Substitutions in a minibinder against a VapC family toxin

The target was a VapC family toxin, the toxic partner in a type II toxin-antitoxin system. Its site was a largely helical surface where tryptophan and leucine side chains lay among acidic residues.

Target sequence: MLDASAVIAWLKDEPGAALVDLALEGVGRAVISTVNLAEVMSFAAQAGQQTEEIMGLLRETGLAFLPLSTTQARRIGDLRPLTASAGLSLGDRACLALGQELGAQVLTTDRVWADLELSGLMVKLLR

Starting minibinder, 65 residues: SGSERERAKQREIERLKARIAELSRQLMQLLEDKASAVPGAGEKYEAVLAEYRVVKRQLKAVRAQ

In silico complex, binder last:
Amino acid sequence: MLDASAVIAWLKDEPGAALVDLALEGVGRAVISTVNLAEVMSFAAQAGQQTEEIMGLLRETGLAFLPLSTTQARRIGDLRPLTASAGLSLGDRACLALGQELGAQVLTTDRVWADLELSGLMVKLLR
Amino acid sequence: SGSERERAKQREIERLKARIAELSRQLMQLLEDKASAVPGAGEKYEAVLAEYRVVKRQLKAVRAQ
Repeated sequence: MLDASAVIAWLKDEPGAALVDLALEGVGRAVISTVNLAEVMSFAAQAGQQTEEIMGLLRETGLAFLPLSTTQARRIGDLRPLTASAGLSLGDRACLALGQELGAQVLTTDRVWADLELSGLMVKLLR
Repeated sequence: SGSERERAKQREIERLKARIAELSRQLMQLLEDKASAVPGAGEKYEAVLAEYRVVKRQLKAVRAQ
């Protein structure tokens, strides 16, 4: 699955975009939490893009948008004491909660995530 | 042989993935061009999007072989 930083790197053709291309066209279906999608939409709007057009392009890639569930909301809460020293945002914890729920590999540009020792979580750095 | 057929299939998959990545970059640039009112960007976007959809269908078909 992808966090907001991964999708933004892909949109801007920044370092790591090629690994995101591989994930989008890989054997499993790539996913993003709608919390992180909201962060991507906020970035696109700030850059002067039409968010509906950016969302349309992301849909054409086959990226699945998964709504935040109440079970994920509880996991986000449980993650706070485990990630407090790392300074992870609510959106970061939403991404990790979804990754734990699915047993999915999480792609991110954030090195801090790679140092976390969280149950059922696999992190791949894009850089 | 079966090994050669499987290697040829994998080469085709990688070719199609590379083309998809290239078309994706064009689509992203064309959305930026549309936002900047570049003449013809909308029409080019639709044309490149049509090719993108074709190539993704081809990749799906190759994988199903």

The binder's first helix ran past the target's Glu25, Asp21, Asp13, Trp10, Leu11, Leu57 and Glu53, while its second helix met Glu60, Thr61 and Glu25. All structures and binding effects were predicted by computer, and none was measured. Each step made one substitution in the parent, the best design up to that point, and only an improvement was carried forward.

Step 1. Leu49Asn changed a second-helix leucine that packed against the target's Glu60. The variant's predicted binding was far weaker than the parent's. No reliable complex emerged, but the shorter, polar asparagine probably could not replace leucine's nonpolar contact with the glutamate's carbon chain.

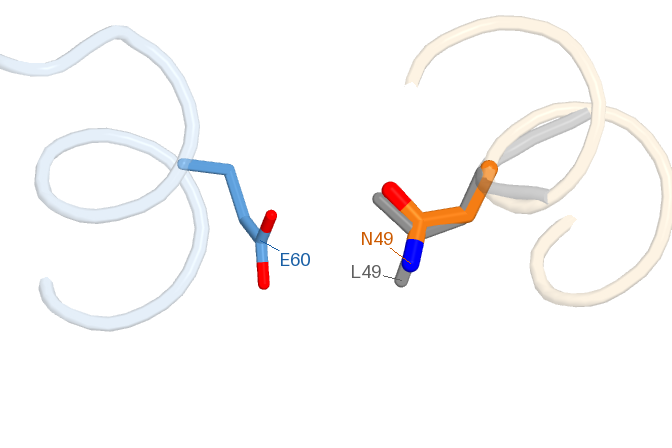
Leu49Asn superposed on the parent's pose near Glu60, with the old side chain gray, the new one orange and target residues blue. Throughout, dashed lines are the polar contacts of just the one model drawn; the text counts only contacts that most of the models share.

Step 2. Arg25Phe replaced a first-helix arginine lying against the target's Asp13. Here the substitution sharply lowered predicted binding. The variant could not be placed with confidence; a rigid aromatic ring may have fitted poorly beside the aspartate.

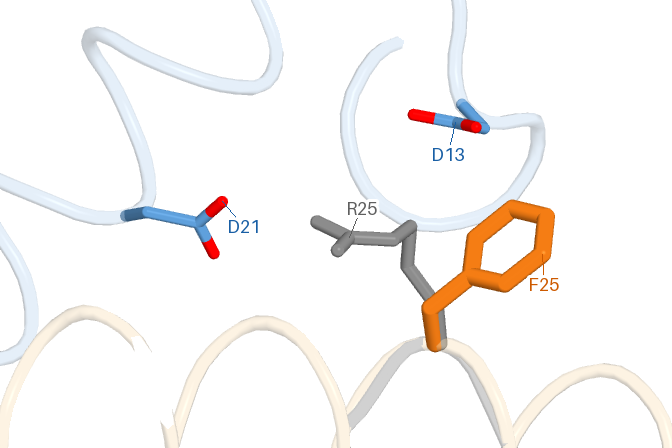
Arg25Phe superposed on the parent's pose, with the target's Asp13 and Asp21.

Step 3. Ser24Met lengthened a first-helix residue that only grazed the target's Trp10. For modelled binding it was beneficial, and the variant became the parent. Methionine packed against both Trp10 and Leu57, apparently filling a hydrophobic space that serine was too short to reach across.

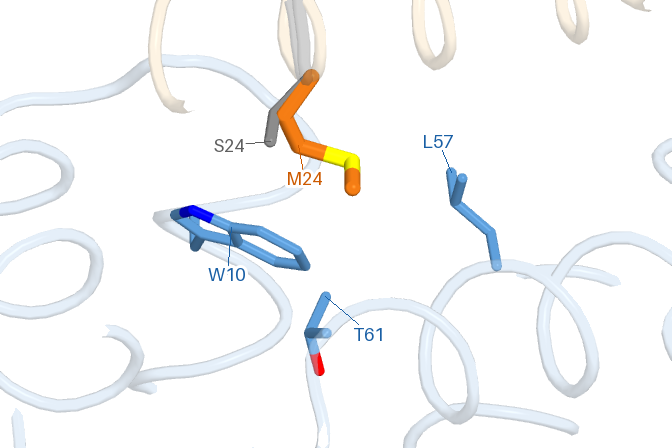
Ser24Met with the target's Trp10, Leu57 and Thr61.

Step 4. Lys34Trp replaced the first-helix lysine that formed a salt bridge with the target's Glu53. Binding was computed to be much weaker than the parent's. The model settled on no trustworthy arrangement, and the lost charge pair, the added bulk or both could have been responsible.

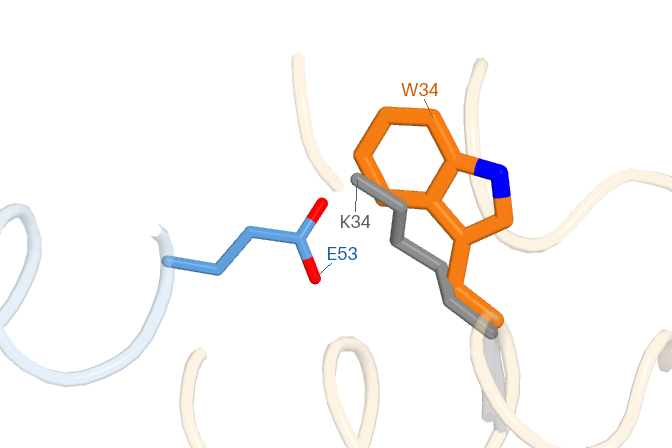
Lys34Trp superposed on the parent's pose, with the target's Glu53.

Step 5. Leu31Phe enlarged a first-helix residue that rested on the target's Glu53 and Leu57. This cut predicted binding severely. The binder's position became uncertain, perhaps because a flat ring could not sit where the branched leucine had.

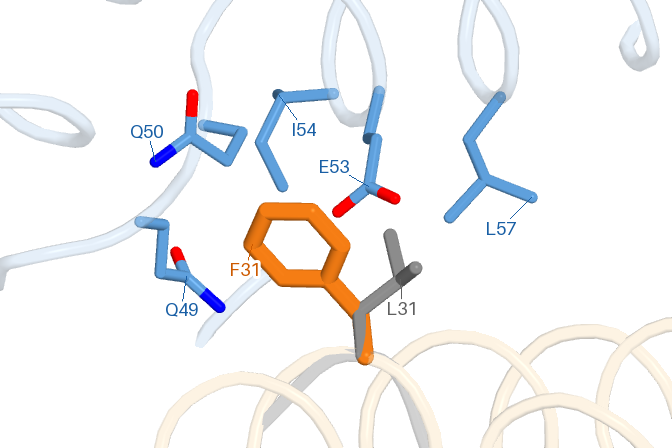
Leu31Phe superposed on the parent's pose, with the target's Gln49, Gln50, Glu53, Ile54 and Leu57.

Step 6. Leu31Met put a flexible, unbranched chain at the same contact with Glu53 and Leu57. For predicted binding it was highly detrimental. Methionine kept both neighbors and also reached the target's Ile54, so the contacts did not explain the loss. Together with the phenylalanine result, this suggested that leucine's shape mattered more than hydrophobicity alone.

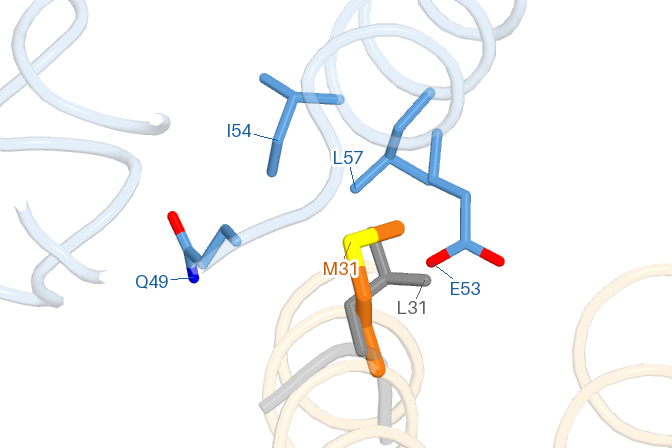
Leu31Met with the target's Gln49, Glu53, Ile54 and Leu57.

Step 7. Glu32Arg reversed the charge of a first-helix residue that brushed the target's Gln49. The variant's modelled binding was stronger, and it took over as parent. Arginine donated a hydrogen bond to the backbone of the target's Leu11. Its reach probably helped, as did exchanging a negative charge for a positive one near an acidic surface.

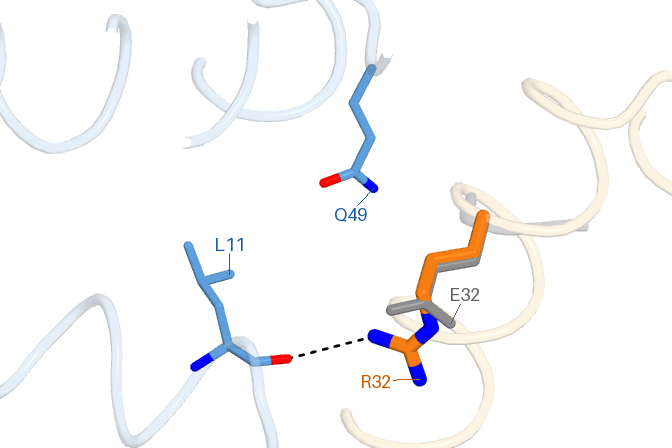
Glu32Arg with the target's Leu11 and Gln49.

Step 8. Tyr45Phe removed the hydroxyl from a second-helix ring in marginal contact with the target's Leu57. Predicted binding held steady, and the parent was retained. Phenylalanine packed against Leu57, and the binder's Arg25 gained a salt bridge to the target's Asp13, without net benefit. The hydroxyl seemed to matter little.

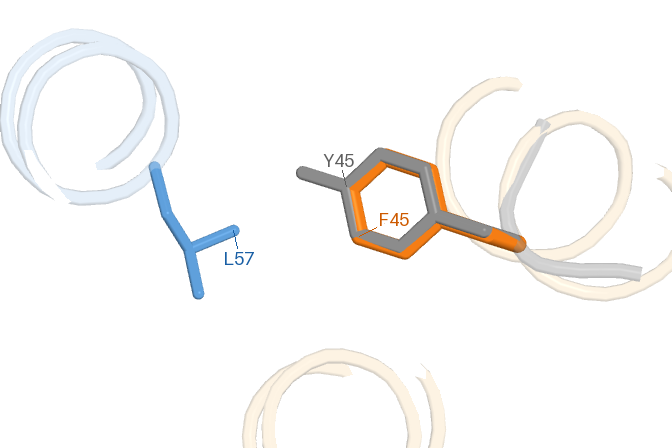
Tyr45Phe with the target's Leu57.

Step 9. Ile20Lys introduced a charge where a first-helix isoleucine lay against the target's Glu25. The effect on computed binding was detrimental. Lys20 packed against Glu25 and formed a salt bridge with it, and the binder's Arg63 also paired with that glutamate. Meanwhile the binder's Lys56 abandoned Glu25 and the Thr61 backbone for the target's Glu60. The new lysine may have displaced a better-placed partner.

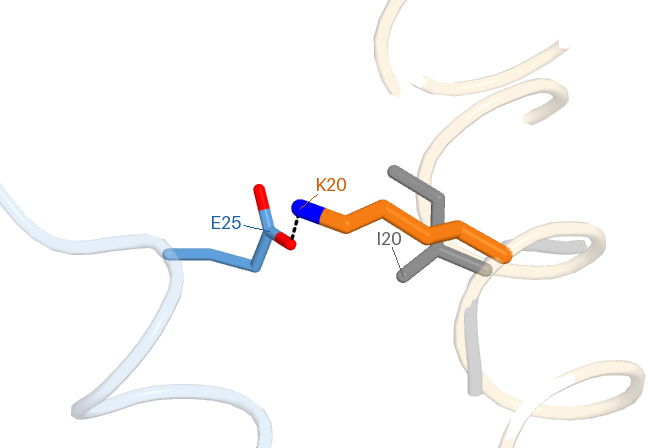
Ile20Lys with the target's Glu25.

Step 10. Met24Ala shortened the side chain that lay across the target's Trp10 and Leu57. Predicted binding fell far below the parent's. No dependable pose was found. Like the original serine, alanine was presumably too small to cover this hydrophobic patch.

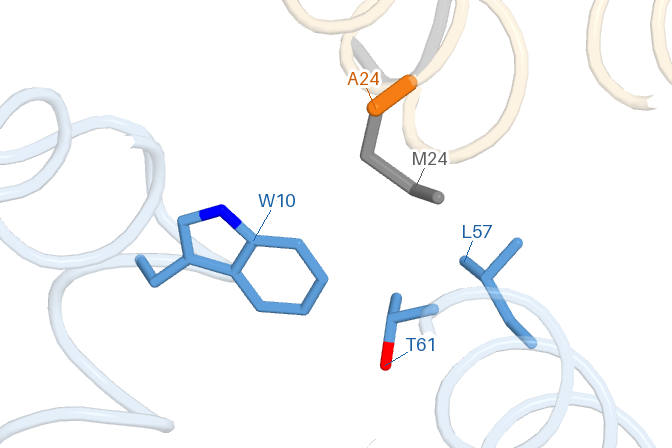
Met24Ala superposed on the parent's pose, with the target's Trp10, Leu57 and Thr61.

Step 11. Leu59Tyr enlarged a second-helix residue that scarcely reached the target's Glu25. Here the change lowered modelled binding. Tyrosine hydrogen-bonded to the Glu25 backbone and the binder's Arg25 paired with Asp13, but the binder's Lys56 lost its packing against Glu25. The ring may have disturbed the fit around that lysine.

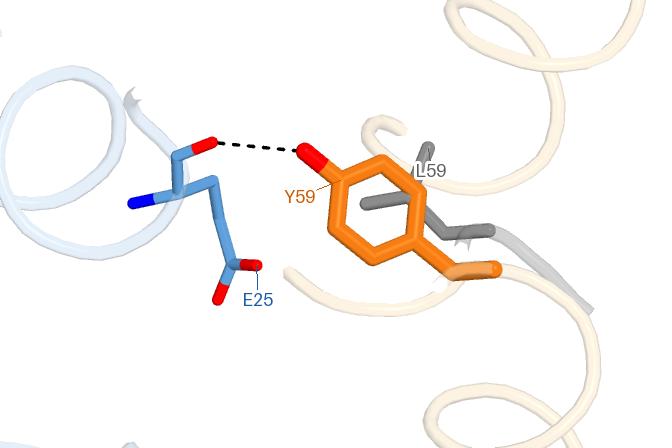
Leu59Tyr with the target's Glu25.

Step 12. Tyr52Lys replaced a second-helix ring that packed against the target's Glu60. For predicted binding it was very damaging. Lysine kept that contact and added a salt bridge and a hydrogen bond to the Glu60 backbone, while the binder's Met28 reached Leu57. However, the binder's Lys56 lost its packing on Glu25 and its bond to Thr61. The ring probably supported the local geometry in a way that a charge pair could not.

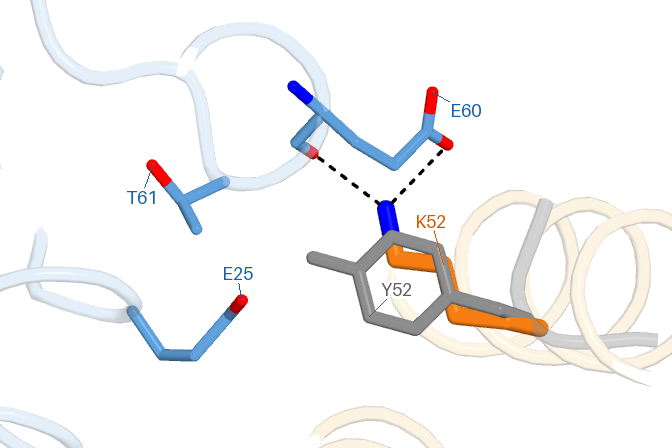
Tyr52Lys with the target's Glu25, Glu60 and Thr61.

Step 13. Arg32Asp put a short acid in place of the arginine bonded to the target's Leu11 backbone. The variant was predicted to bind much more weakly than the parent. Aspartate hydrogen-bonded to the target's Gln49 instead, and the binder's Arg25 paired with Asp13. Like the original glutamate, aspartate could not donate to a backbone carbonyl, and its charge was probably unwelcome.

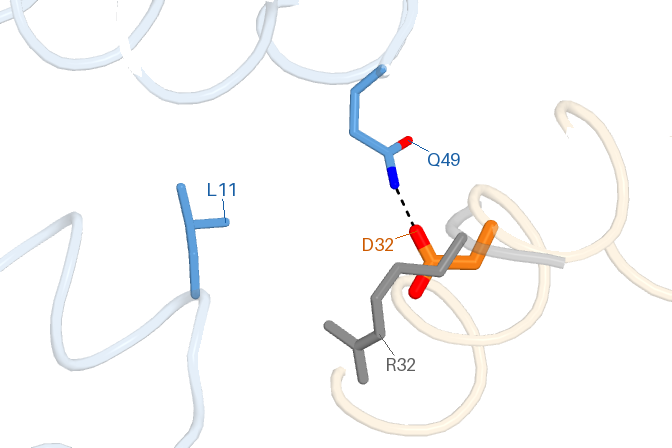
Arg32Asp with the target's Leu11 and Gln49.

Step 14. Lys56Asn altered the second-helix lysine that packed and formed a salt bridge with the target's Glu25 while hydrogen-bonding to the Thr61 backbone. This greatly reduced computed binding. The complex could not be modelled reliably; asparagine presumably lacked the length and charge to link those residues.

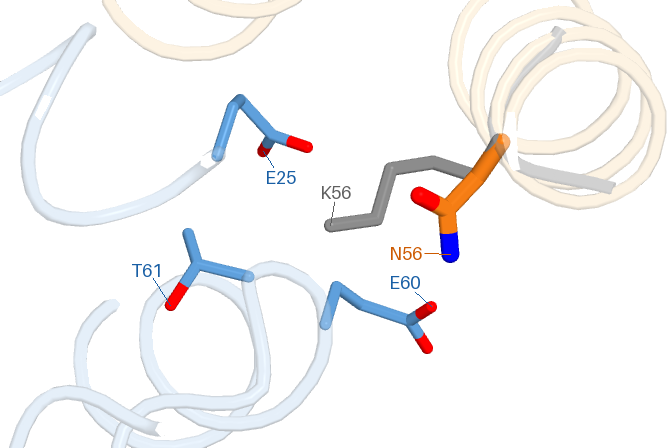
Lys56Asn superposed on the parent's pose, with the target's Glu25, Glu60 and Thr61.

Step 15. Leu31Phe was tried again at the contact with the target's Glu53 and Leu57, now in a parent carrying Arg32. It was strongly detrimental to predicted binding. Once more no convincing pose emerged, so the neighboring arginine had apparently not made the ring any easier to accommodate.

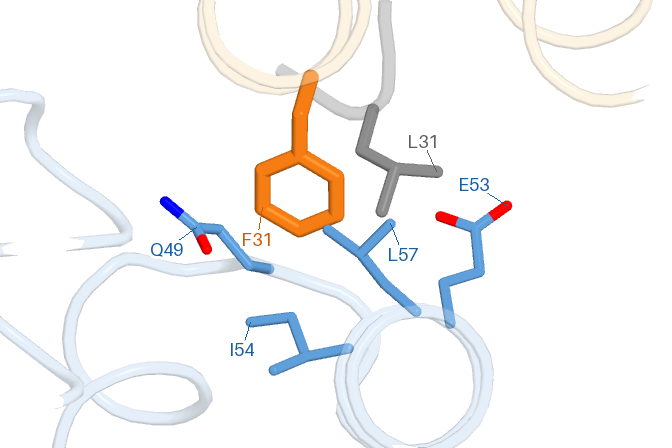
Leu31Phe with the target's Gln49, Glu53, Ile54 and Leu57.

Step 16. Met28Lys placed a charge on a first-helix residue that packed against the target's Trp10 and Leu11. Modelled binding was stronger than the parent's, and this variant replaced it. Lysine kept both packing contacts, hydrogen-bonded to the Trp10 backbone and formed a salt bridge with Asp13. The binder's Arg32 also paired with Asp13, and its Tyr52 bonded to the Glu60 backbone. Lysine's carbon chain likely stood in for methionine while its amine reached nearby oxygens.

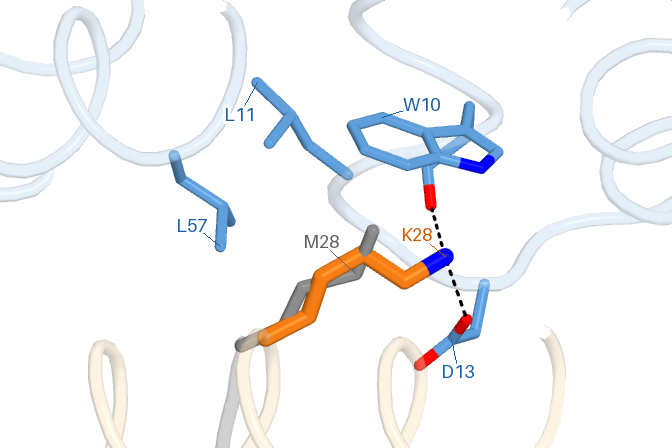
Met28Lys with the target's Trp10, Leu11, Asp13 and Leu57.

Step 17. Arg25Leu replaced an arginine that, in this parent, made only glancing contact with the target's Asp13. Predicted binding stayed about level, and the substitution was not kept. Leucine packed against Asp13. With the binder's Lys28 and Arg32 already pairing with that aspartate, another charge was probably dispensable. Phenylalanine had been tested before those pairs existed, so its loss could have reflected either shape or charge.

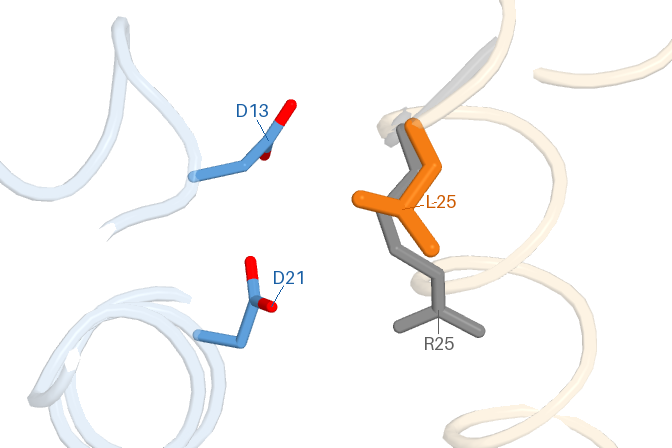
Arg25Leu with the target's Asp13 and Asp21.

The best design came from step 16 and carried Ser24Met, Met28Lys and Glu32Arg. Its predicted binding was far stronger than the starting design's, and its interface was modelled with confidence.

Final sequence: SGSERERAKQREIERLKARIAELMRQLKQLLRDKASAVPGAGEKYEAVLAEYRVVKRQLKAVRAQ

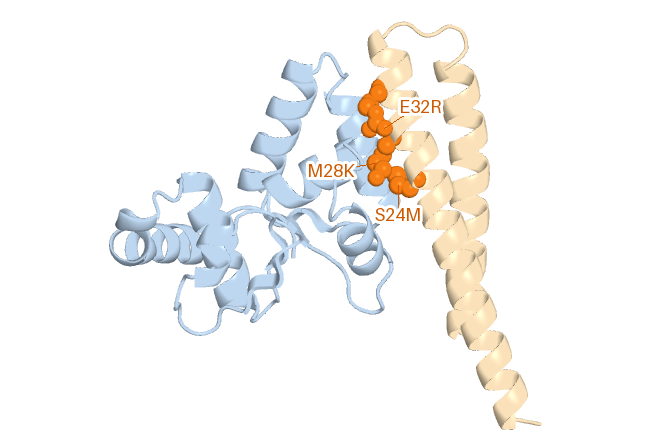
The final complex, with the target pale blue, the binder pale orange and side chains that differ from the start as orange spheres.

On the binder's first helix, the predictions favored a long hydrophobic side chain at position 24 over the target's Trp10 and Leu57, and leucine at 31 against Glu53 and Leu57. They favored long, positive side chains at 28 and 32, reaching Asp13 and the backbone of Trp10 and Leu11, and lysine at 34 opposite Glu53. Isoleucine was preferred to lysine at 20. On the second helix, they favored leucine at 49 and tyrosine at 52 against Glu60, with lysine at 56 linking Glu25 to Thr61. Position 45 tolerated phenylalanine, and 25 tolerated leucine in the final design.

The predictions argued against small residues at 24, acids at 32, asparagine at 49 or 56, methionine at 31, and the aromatic replacements tried at 25, 31, 34 and 59. Although the site was acidic, adding lysine was favored only where it preserved the surrounding packing, and new contacts that came at the expense of the binder's Lys56 were consistently disfavored.